Researcher: An arginine sits beside a tyrosine on a loop of our target, a DNA-binding protein, and a 92-residue minibinder is modelled against them.

Target: MSTNHQTQVLTHLKTGKTLTQAEAIHHFDCYRLSAVVERLRKQGHDIVTHSEPNLNGKGTHARYELKEVQS

Starting binder: MDYAELNRETTAEEAIKILDELVENPDEDYVPFVEIFVDDEPVARSIPKFGKEGFKNARDVVKEIRKKYAGRDIRAALEFIPADVLRAHLLR

Here is the predicted structure of the unmutated complex.
Amino acid sequence: MSTNHQTQVLTHLKTGKTLTQAEAIHHFDCYRLSAVVERLRKQGHDIVTHSEPNLNGKGTHARYELKEVQS
Amino acid sequence: MDYAELNRETTAEEAIKILDELVENPDEDYVPFVEIFVDDEPVARSIPKFGKEGFKNARDVVKEIRKKYAGRDIRAALEFIPADVLRAHLLR
Repeated sequence: MSTNHQTQVLTHLKTGKTLTQAEAIHHFDCYRLSAVVERLRKQGHDIVTHSEPNLNGKGTHARYELKEVQS
Repeated sequence: MDYAELNRETTAEEAIKILDELVENPDEDYVPFVEIFVDDEPVARSIPKFGKEGFKNARDVVKEIRKKYAGRDIRAALEFIPADVLRAHLLR
């Protein structure tokens, strides 16, 4: 059985919340959020990537947002 | 190097190229993770490991699958995890 990471991530984003790599690891044990988002995009979900600076001042990380929010 | 730009699904060859460079000059602030797909089906994933061994292990997993499935459509989902994030997760 495939992992439920795609479902977990999509359900989270559908509530209007955004999601980062650290949050996906912390909440869903999902180490490959970028690949999950890519798969969700292929399924037709309109997910936007926002680039944010890391708190330690080195580099950036992605924050993902679903543009279509139900209710 | 900005690792967020390297977090993507890519070819086995590109993943090996990226990981070869990091095995030679590892950045221990990050832990690599790879999951490999052959003809869009998952066949392998690395175990995240700290330090130089993590980069070597991720690279070796990709090389092993490339050899085993030569000639097939091989994709690698490559993710670099900040070591502090992974450490905090494992200590929970």

Modeller: All the structures and binding effects here are computed; none is measured.

Researcher: Binder Ile81, on strand 4, rests against target Ile25 and Tyr31. Binder His89, on helix 3, touches Ile25 and hydrogen-bonds to target Asp29. Does I81V with H89M bind more tightly or more loosely?

Modeller: More loosely, by prediction. Val81 meets target Gln21, and Met89 meets target Ala22 and His26. Losing the original packing and hydrogen bonds to Asp29 and Gln21 may explain it, though neither replacement is isolated.

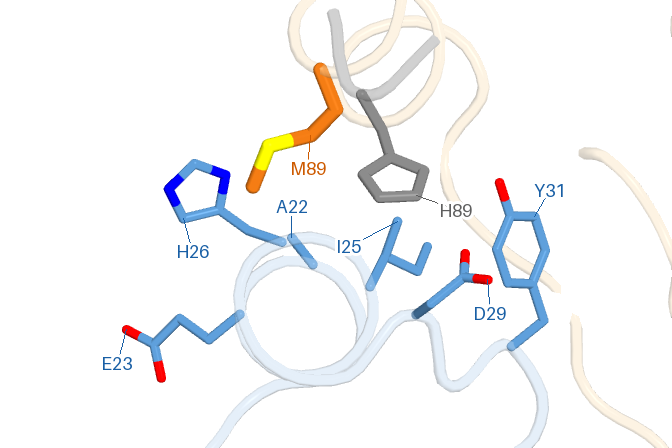
H89M near target Ala22, Ile25, His26 and Asp29, with the old side chain gray, the new orange and target residues blue. Throughout, dashed lines are the polar contacts of just the one model drawn; a bond that most other predictions lack is treated as absent in the text.

Researcher: The binder's loop residue Asn7 makes a backbone hydrogen bond to target Ser34. Is N7S likely to reinforce the interaction?

Modeller: No, likely undermine it. That bond survives, but binder Glu79 stops packing against target Gln21, suggesting an indirect cost.

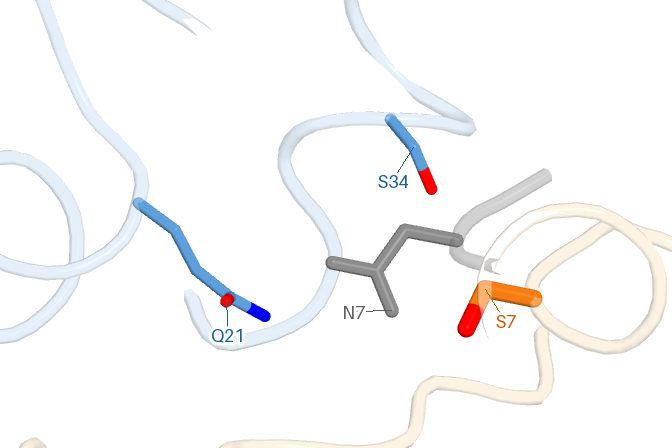
N7S with target Gln21 and Ser34.

Researcher: Binder Phe37, on strand 2, grazes target Arg32 and Arg39, while binder Pro82 brushes target Gln21. Explain what F37W with P82S does.

Modeller: It impairs predicted binding. Trp37 lies against Arg32, Ser82 stays marginal, and binder Ile81 gains contact with Gln21. These contacts don't explain the decline.

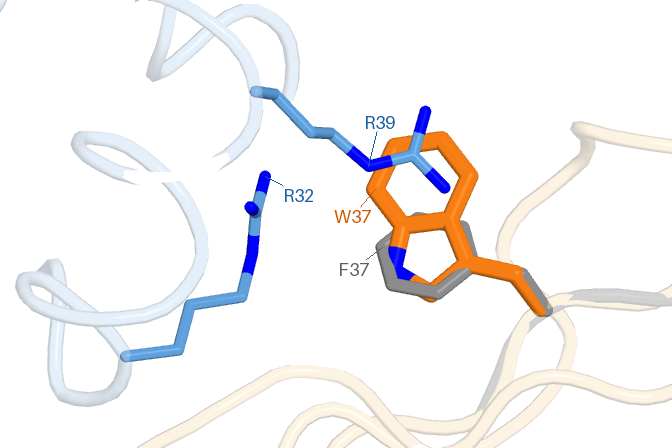
F37W near target Arg32 and Arg39, with the old binder overlaid on the new pose.

Researcher: Binder Thr10, on strand 1, has no lasting target contact. Binder Glu79, on strand 4, touches target Gln21, Tyr31 and Arg32 and hydrogen-bonds to Gln21 and Ser34. Does T10I with E79D tighten or loosen binding?

Modeller: It is predicted to tighten it greatly, and this variant becomes the running best. Asp79 gives up Gln21 and Tyr31 but nestles against Arg32 and Ser34, bonding to the serine's side chain and backbone. Binder Asp2 and Ala4 now reach target Ser51, and Ala4 bonds to target Thr60. The shorter acid may seat the binder better, though Ile10, still without steady contact, could contribute.

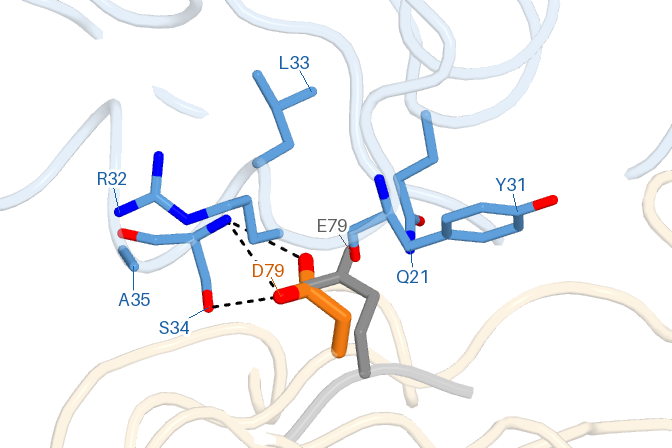
E79D among target Gln21, Tyr31, Arg32 and Ser34.

Researcher: The binder's own Asp29, in a loop, skims target Lys58, and its Asp79 holds Ser34. Would D29N with D79N reinforce the interaction?

Modeller: No, likely undermine it severely; the binder cannot be placed reliably. Asparagine keeps the size but drops the charge, which may matter beside target Arg32. Either replacement could be responsible.

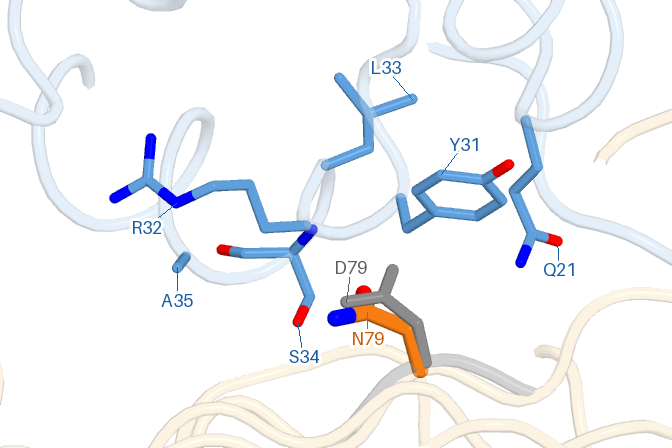
D79N near target Arg32 and Ser34, with the variant overlaid on the earlier pose.

Researcher: Binder Glu9, on strand 1, lies against target Glu38 and forms salt bridges with target Arg39 and Lys42. What does E9R do?

Modeller: It sharply impairs predicted binding, leaving no dependable arrangement. Repulsion from the two basic residues probably outweighs any attraction to Glu38.

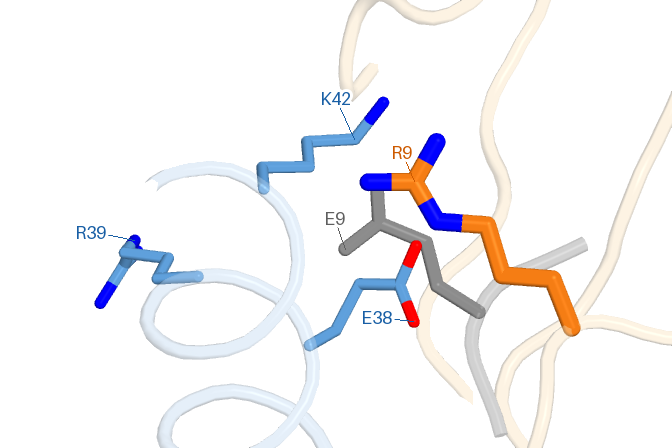
E9R with target Glu38, Arg39 and Lys42.

Researcher: Binder Tyr3, near the N-terminus, hardly reaches target Thr60, while Asp79 sits against Arg32 and Ser34. Is binding tighter or looser with Y3F and D79Y?

Modeller: Far looser, by prediction, and the placement is uncertain. A bulky, neutral ring probably suits the aspartate's spot poorly, although Y3F may contribute.

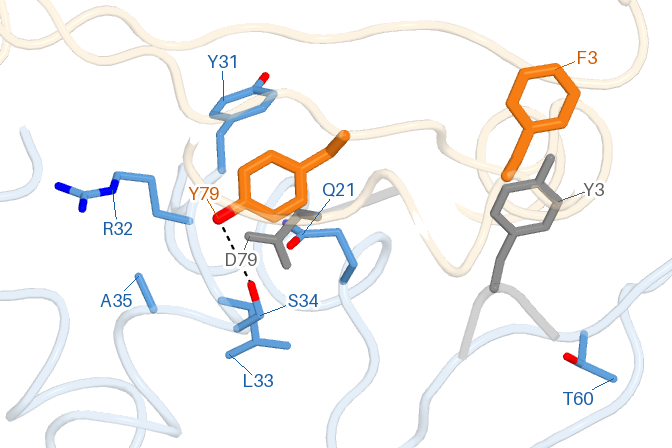
D79Y and Y3F with target Arg32, Ser34 and Thr60.

Researcher: Binder Ala77, on strand 4, touches target Ala35, next to Asp79's partner Ser34. Is A77Y with D79Y likely to reinforce the interaction?

Modeller: No, likely undermine it greatly. No convincing complex emerges, perhaps because two large rings crowd the start of that target helix.

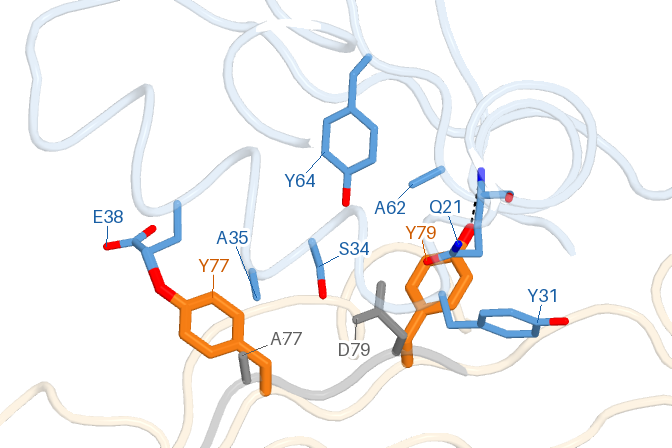
D79Y and A77Y near target Tyr31, Ser34, Ala35 and Glu38.

Researcher: Binder Phe37 now covers target Ala35 and Arg39, and binder Arg45, on strand 3, sits near the similarly charged target Arg32. Explain the effect of F37D with R45P.

Modeller: The pair badly impairs modelled binding, and the pose is unresolved. Lost aromatic packing, a strand disrupted by proline, or both could be the cause.

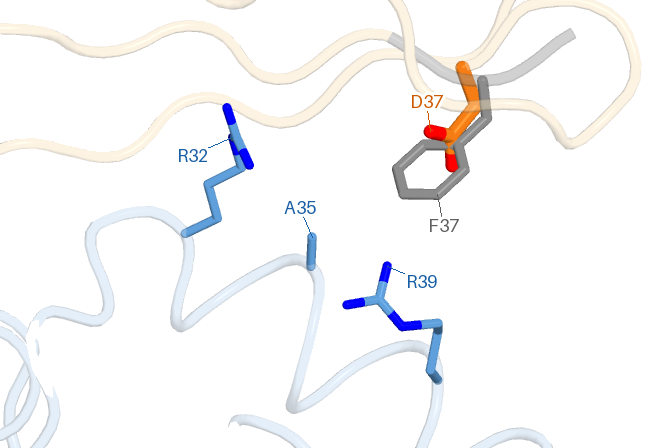
F37D with target Arg32, Ala35 and Arg39.

Researcher: Binder Asn7 now hydrogen-bonds to target Gln21, while Glu9 pairs with Arg39 and Lys42. Does N7E with E9R bind more tightly than the running best?

Modeller: Much more loosely, the prediction says, with no trustworthy geometry. A nearby acid fails to rescue the charge reversal, presumably because it cannot replace those salt bridges.

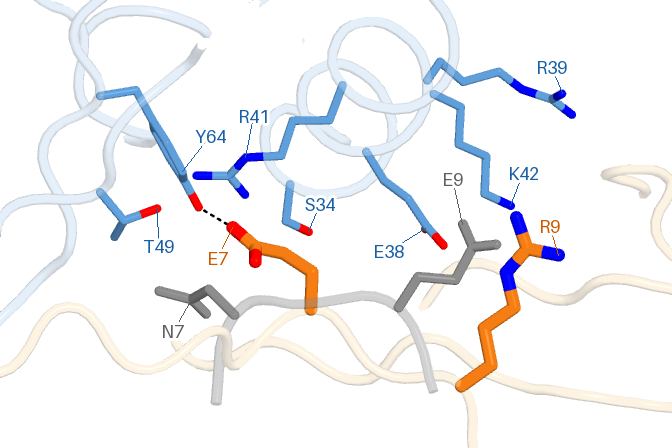
N7E and E9R near target Glu38, Arg39, Arg41 and Lys42.

Researcher: Binder Phe33, on strand 2, leans on target Tyr31 and Arg32. Would F33M reinforce the interaction?

Modeller: No, likely leave it about as is, so Phe33 stays. Methionine covers the same residues. Binder Glu35 loses its salt bridge to Arg32, but new backbone hydrogen bonds from binder Val34 and Ser46 to that arginine may compensate.

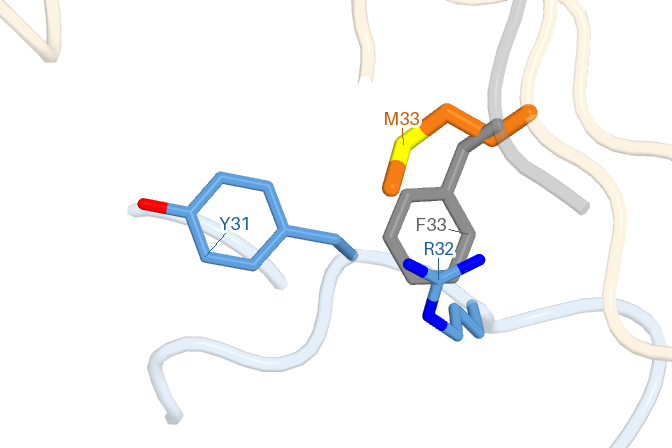
F33M beside target Tyr31 and Arg32.

Researcher: With Asn7 bonded to target Gln21 and Phe33 against Tyr31 and Arg32, what do N7Y and F33Y do together?

Modeller: They greatly impair computed binding, and the contacts become uncertain. Either the ring at position 7 or the added hydroxyl at 33 may be hard to accommodate.

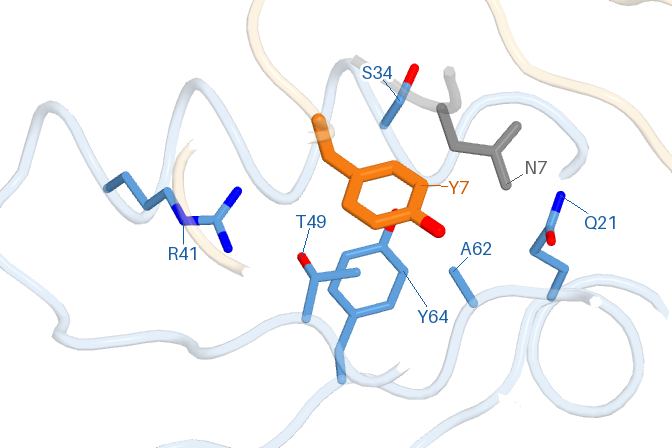
N7Y near target Gln21, Thr49 and Tyr64, with the variant overlaid on the earlier pose.

Researcher: Binder Ala77 meets target Ala35 with just a methyl side chain. Does A77T tighten or loosen binding?

Modeller: It is predicted to loosen it greatly. Thr77 touches Ser34 and Ala35, binder Asn7 switches from Gln21 to target Arg41 and Thr49, and binder Ala4 loses target Thr60 and His61. Even modest branching here seems to shift the fit.

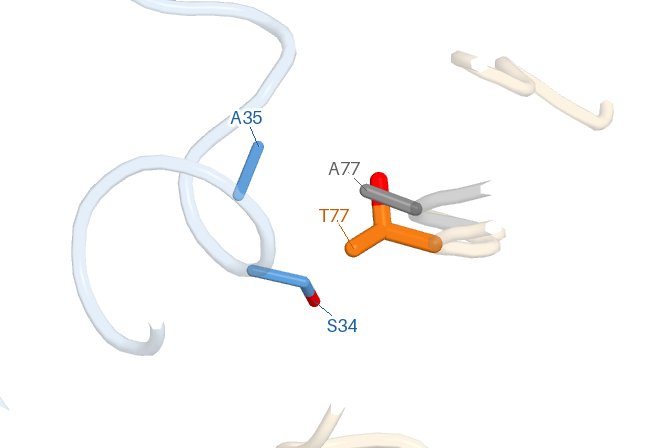
A77T with target Ser34 and Ala35.

Researcher: Binder Leu78, on strand 4, hydrogen-bonds through its backbone to target Ser34. Is L78N likely to reinforce the interaction?

Modeller: Yes, likely reinforce it, and Asn78 joins the running best. It makes the same backbone bond, so the contacts leave the gain unexplained.

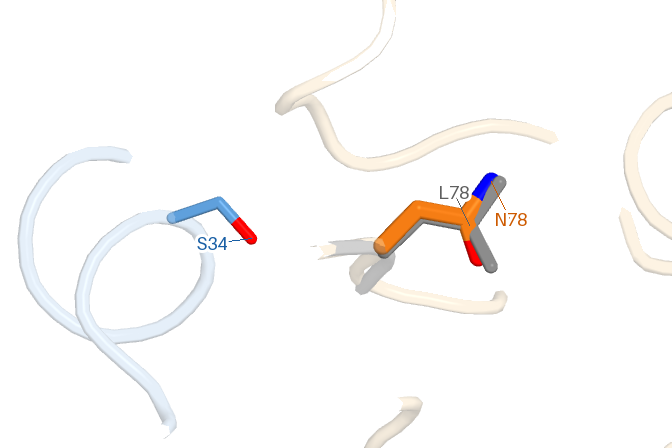
L78N beside target Ser34.

Researcher: Binder His89 touches target Ile25 and His26 and bonds to target Asp29. Explain what H89V does.

Modeller: It leaves predicted binding essentially unchanged, and His89 stays. Val89 keeps only Ile25, and binder Ile81 loses target Tyr31. The histidine's hydrogen bond therefore looks dispensable.

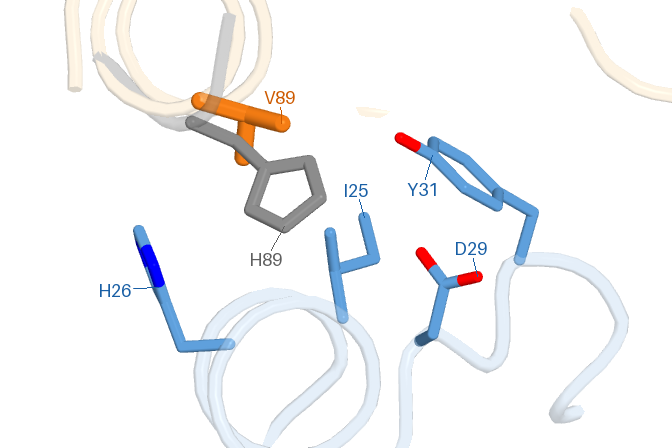
H89V among target Ile25, His26, Asp29 and Tyr31.

Researcher: Binder Asp79 holds target Arg32 and Ser34, and binder Leu86, on helix 3, rests on Tyr31. Is binding tighter or looser with D79E and L86R?

Modeller: Far looser, as modelled. Glu79 regains Gln21 and Arg86 hydrogen-bonds to Tyr31, but the binder's N-terminus loses contacts with target Ser51 and Thr60. This resembles the starting arrangement and suggests the acid's length matters, although L86R may share the blame.

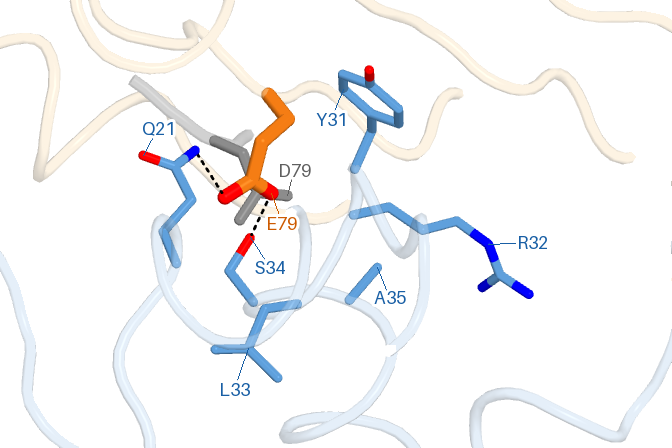
D79E among target Gln21, Tyr31, Arg32 and Ser34.

Researcher: Binder Glu9 bridges to target Arg39 and Lys42, while binder Arg45 lies near Arg32. Would E9F with R45Q reinforce the interaction?

Modeller: No, likely undermine it. Phe9 touches only target Glu38, Gln45 scarcely reaches Arg32, and binder Phe37 loses Arg39. Relieving like-charge repulsion apparently cannot repay the missing salt bridges, though the replacements aren't separated.

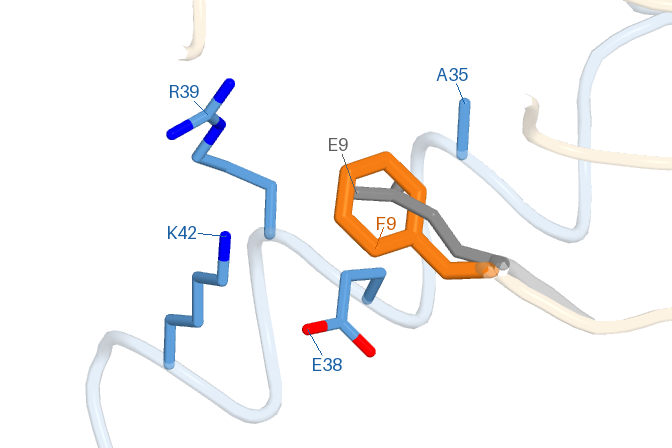
E9F with target Glu38, Arg39 and Lys42.

Researcher: Binder Asp79 bonds to both the side chain and backbone of target Ser34. What does D79P alone do?

Modeller: It severely impairs predicted binding, with no credible docking. Proline cannot supply the carboxylate's hydrogen bonds and may also distort strand 4.

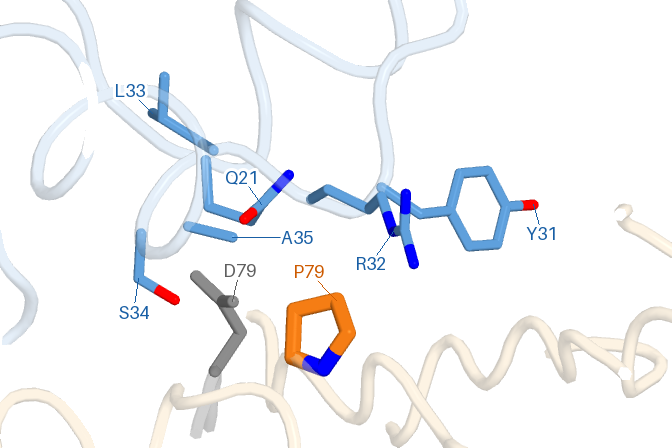
D79P near target Arg32, Ser34 and Ala35.

Researcher: Binder Asn7 still bonds to target Gln21. Does N7K bind more tightly or more loosely?

Modeller: Much more loosely, by prediction, and the binder's position is unclear. A long, charged lysine probably fits poorly where a compact amide sits.

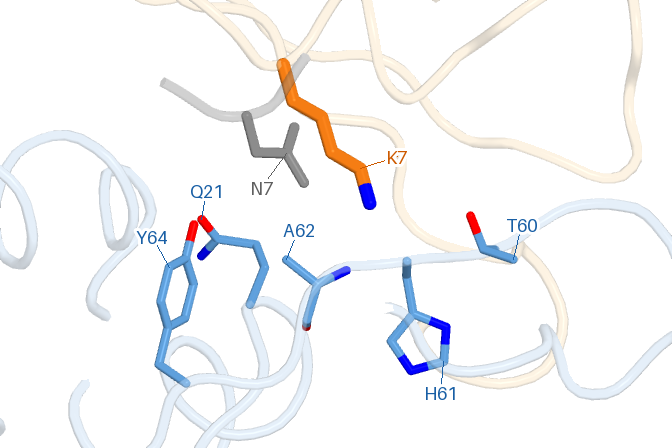
N7K near target Gln21, Thr60, His61 and Tyr64.

Researcher: Which design is best overall?

Modeller: The one carrying T10I, L78N and E79D. It is predicted to bind far better than the start, with a confidently modelled interface.

Final binder: MDYAELNREITAEEAIKILDELVENPDEDYVPFVEIFVDDEPVARSIPKFGKEGFKNARDVVKEIRKKYAGRDIRAANDFIPADVLRAHLLR

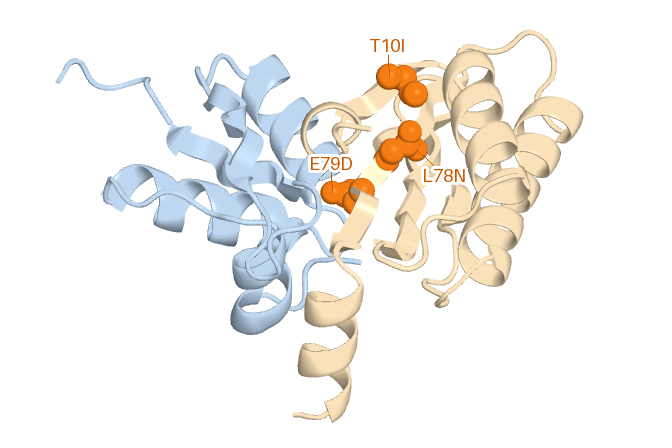
The final complex, with the target pale blue, the binder pale orange and side chains that differ from the start as orange spheres.

Researcher: What does this target want from a binder?

Modeller: The predictions favor a short acid at binder position 79, against target Arg32 and Ser34, and glutamate at 9, facing target Arg39 and Lys42. They prefer a tiny alanine at 77 and asparagine at 7, with the binder's N-terminus lying along target Ser51 and Thr60. Asparagine also beats leucine at 78, for unclear reasons.

Around that centre, the favored design sets hydrophobic binder residues 33, 81 and 86 against target Tyr31, and Phe37 against target Ala35 and Arg39. Methionine is tolerated at 33, as is valine at 89. The predictions argue against arginine at 9, serine or lysine at 7, extra bulk at 77, and proline at 79. Lengthening or neutralizing Asp79 also looks unfavorable, though that evidence comes from paired replacements.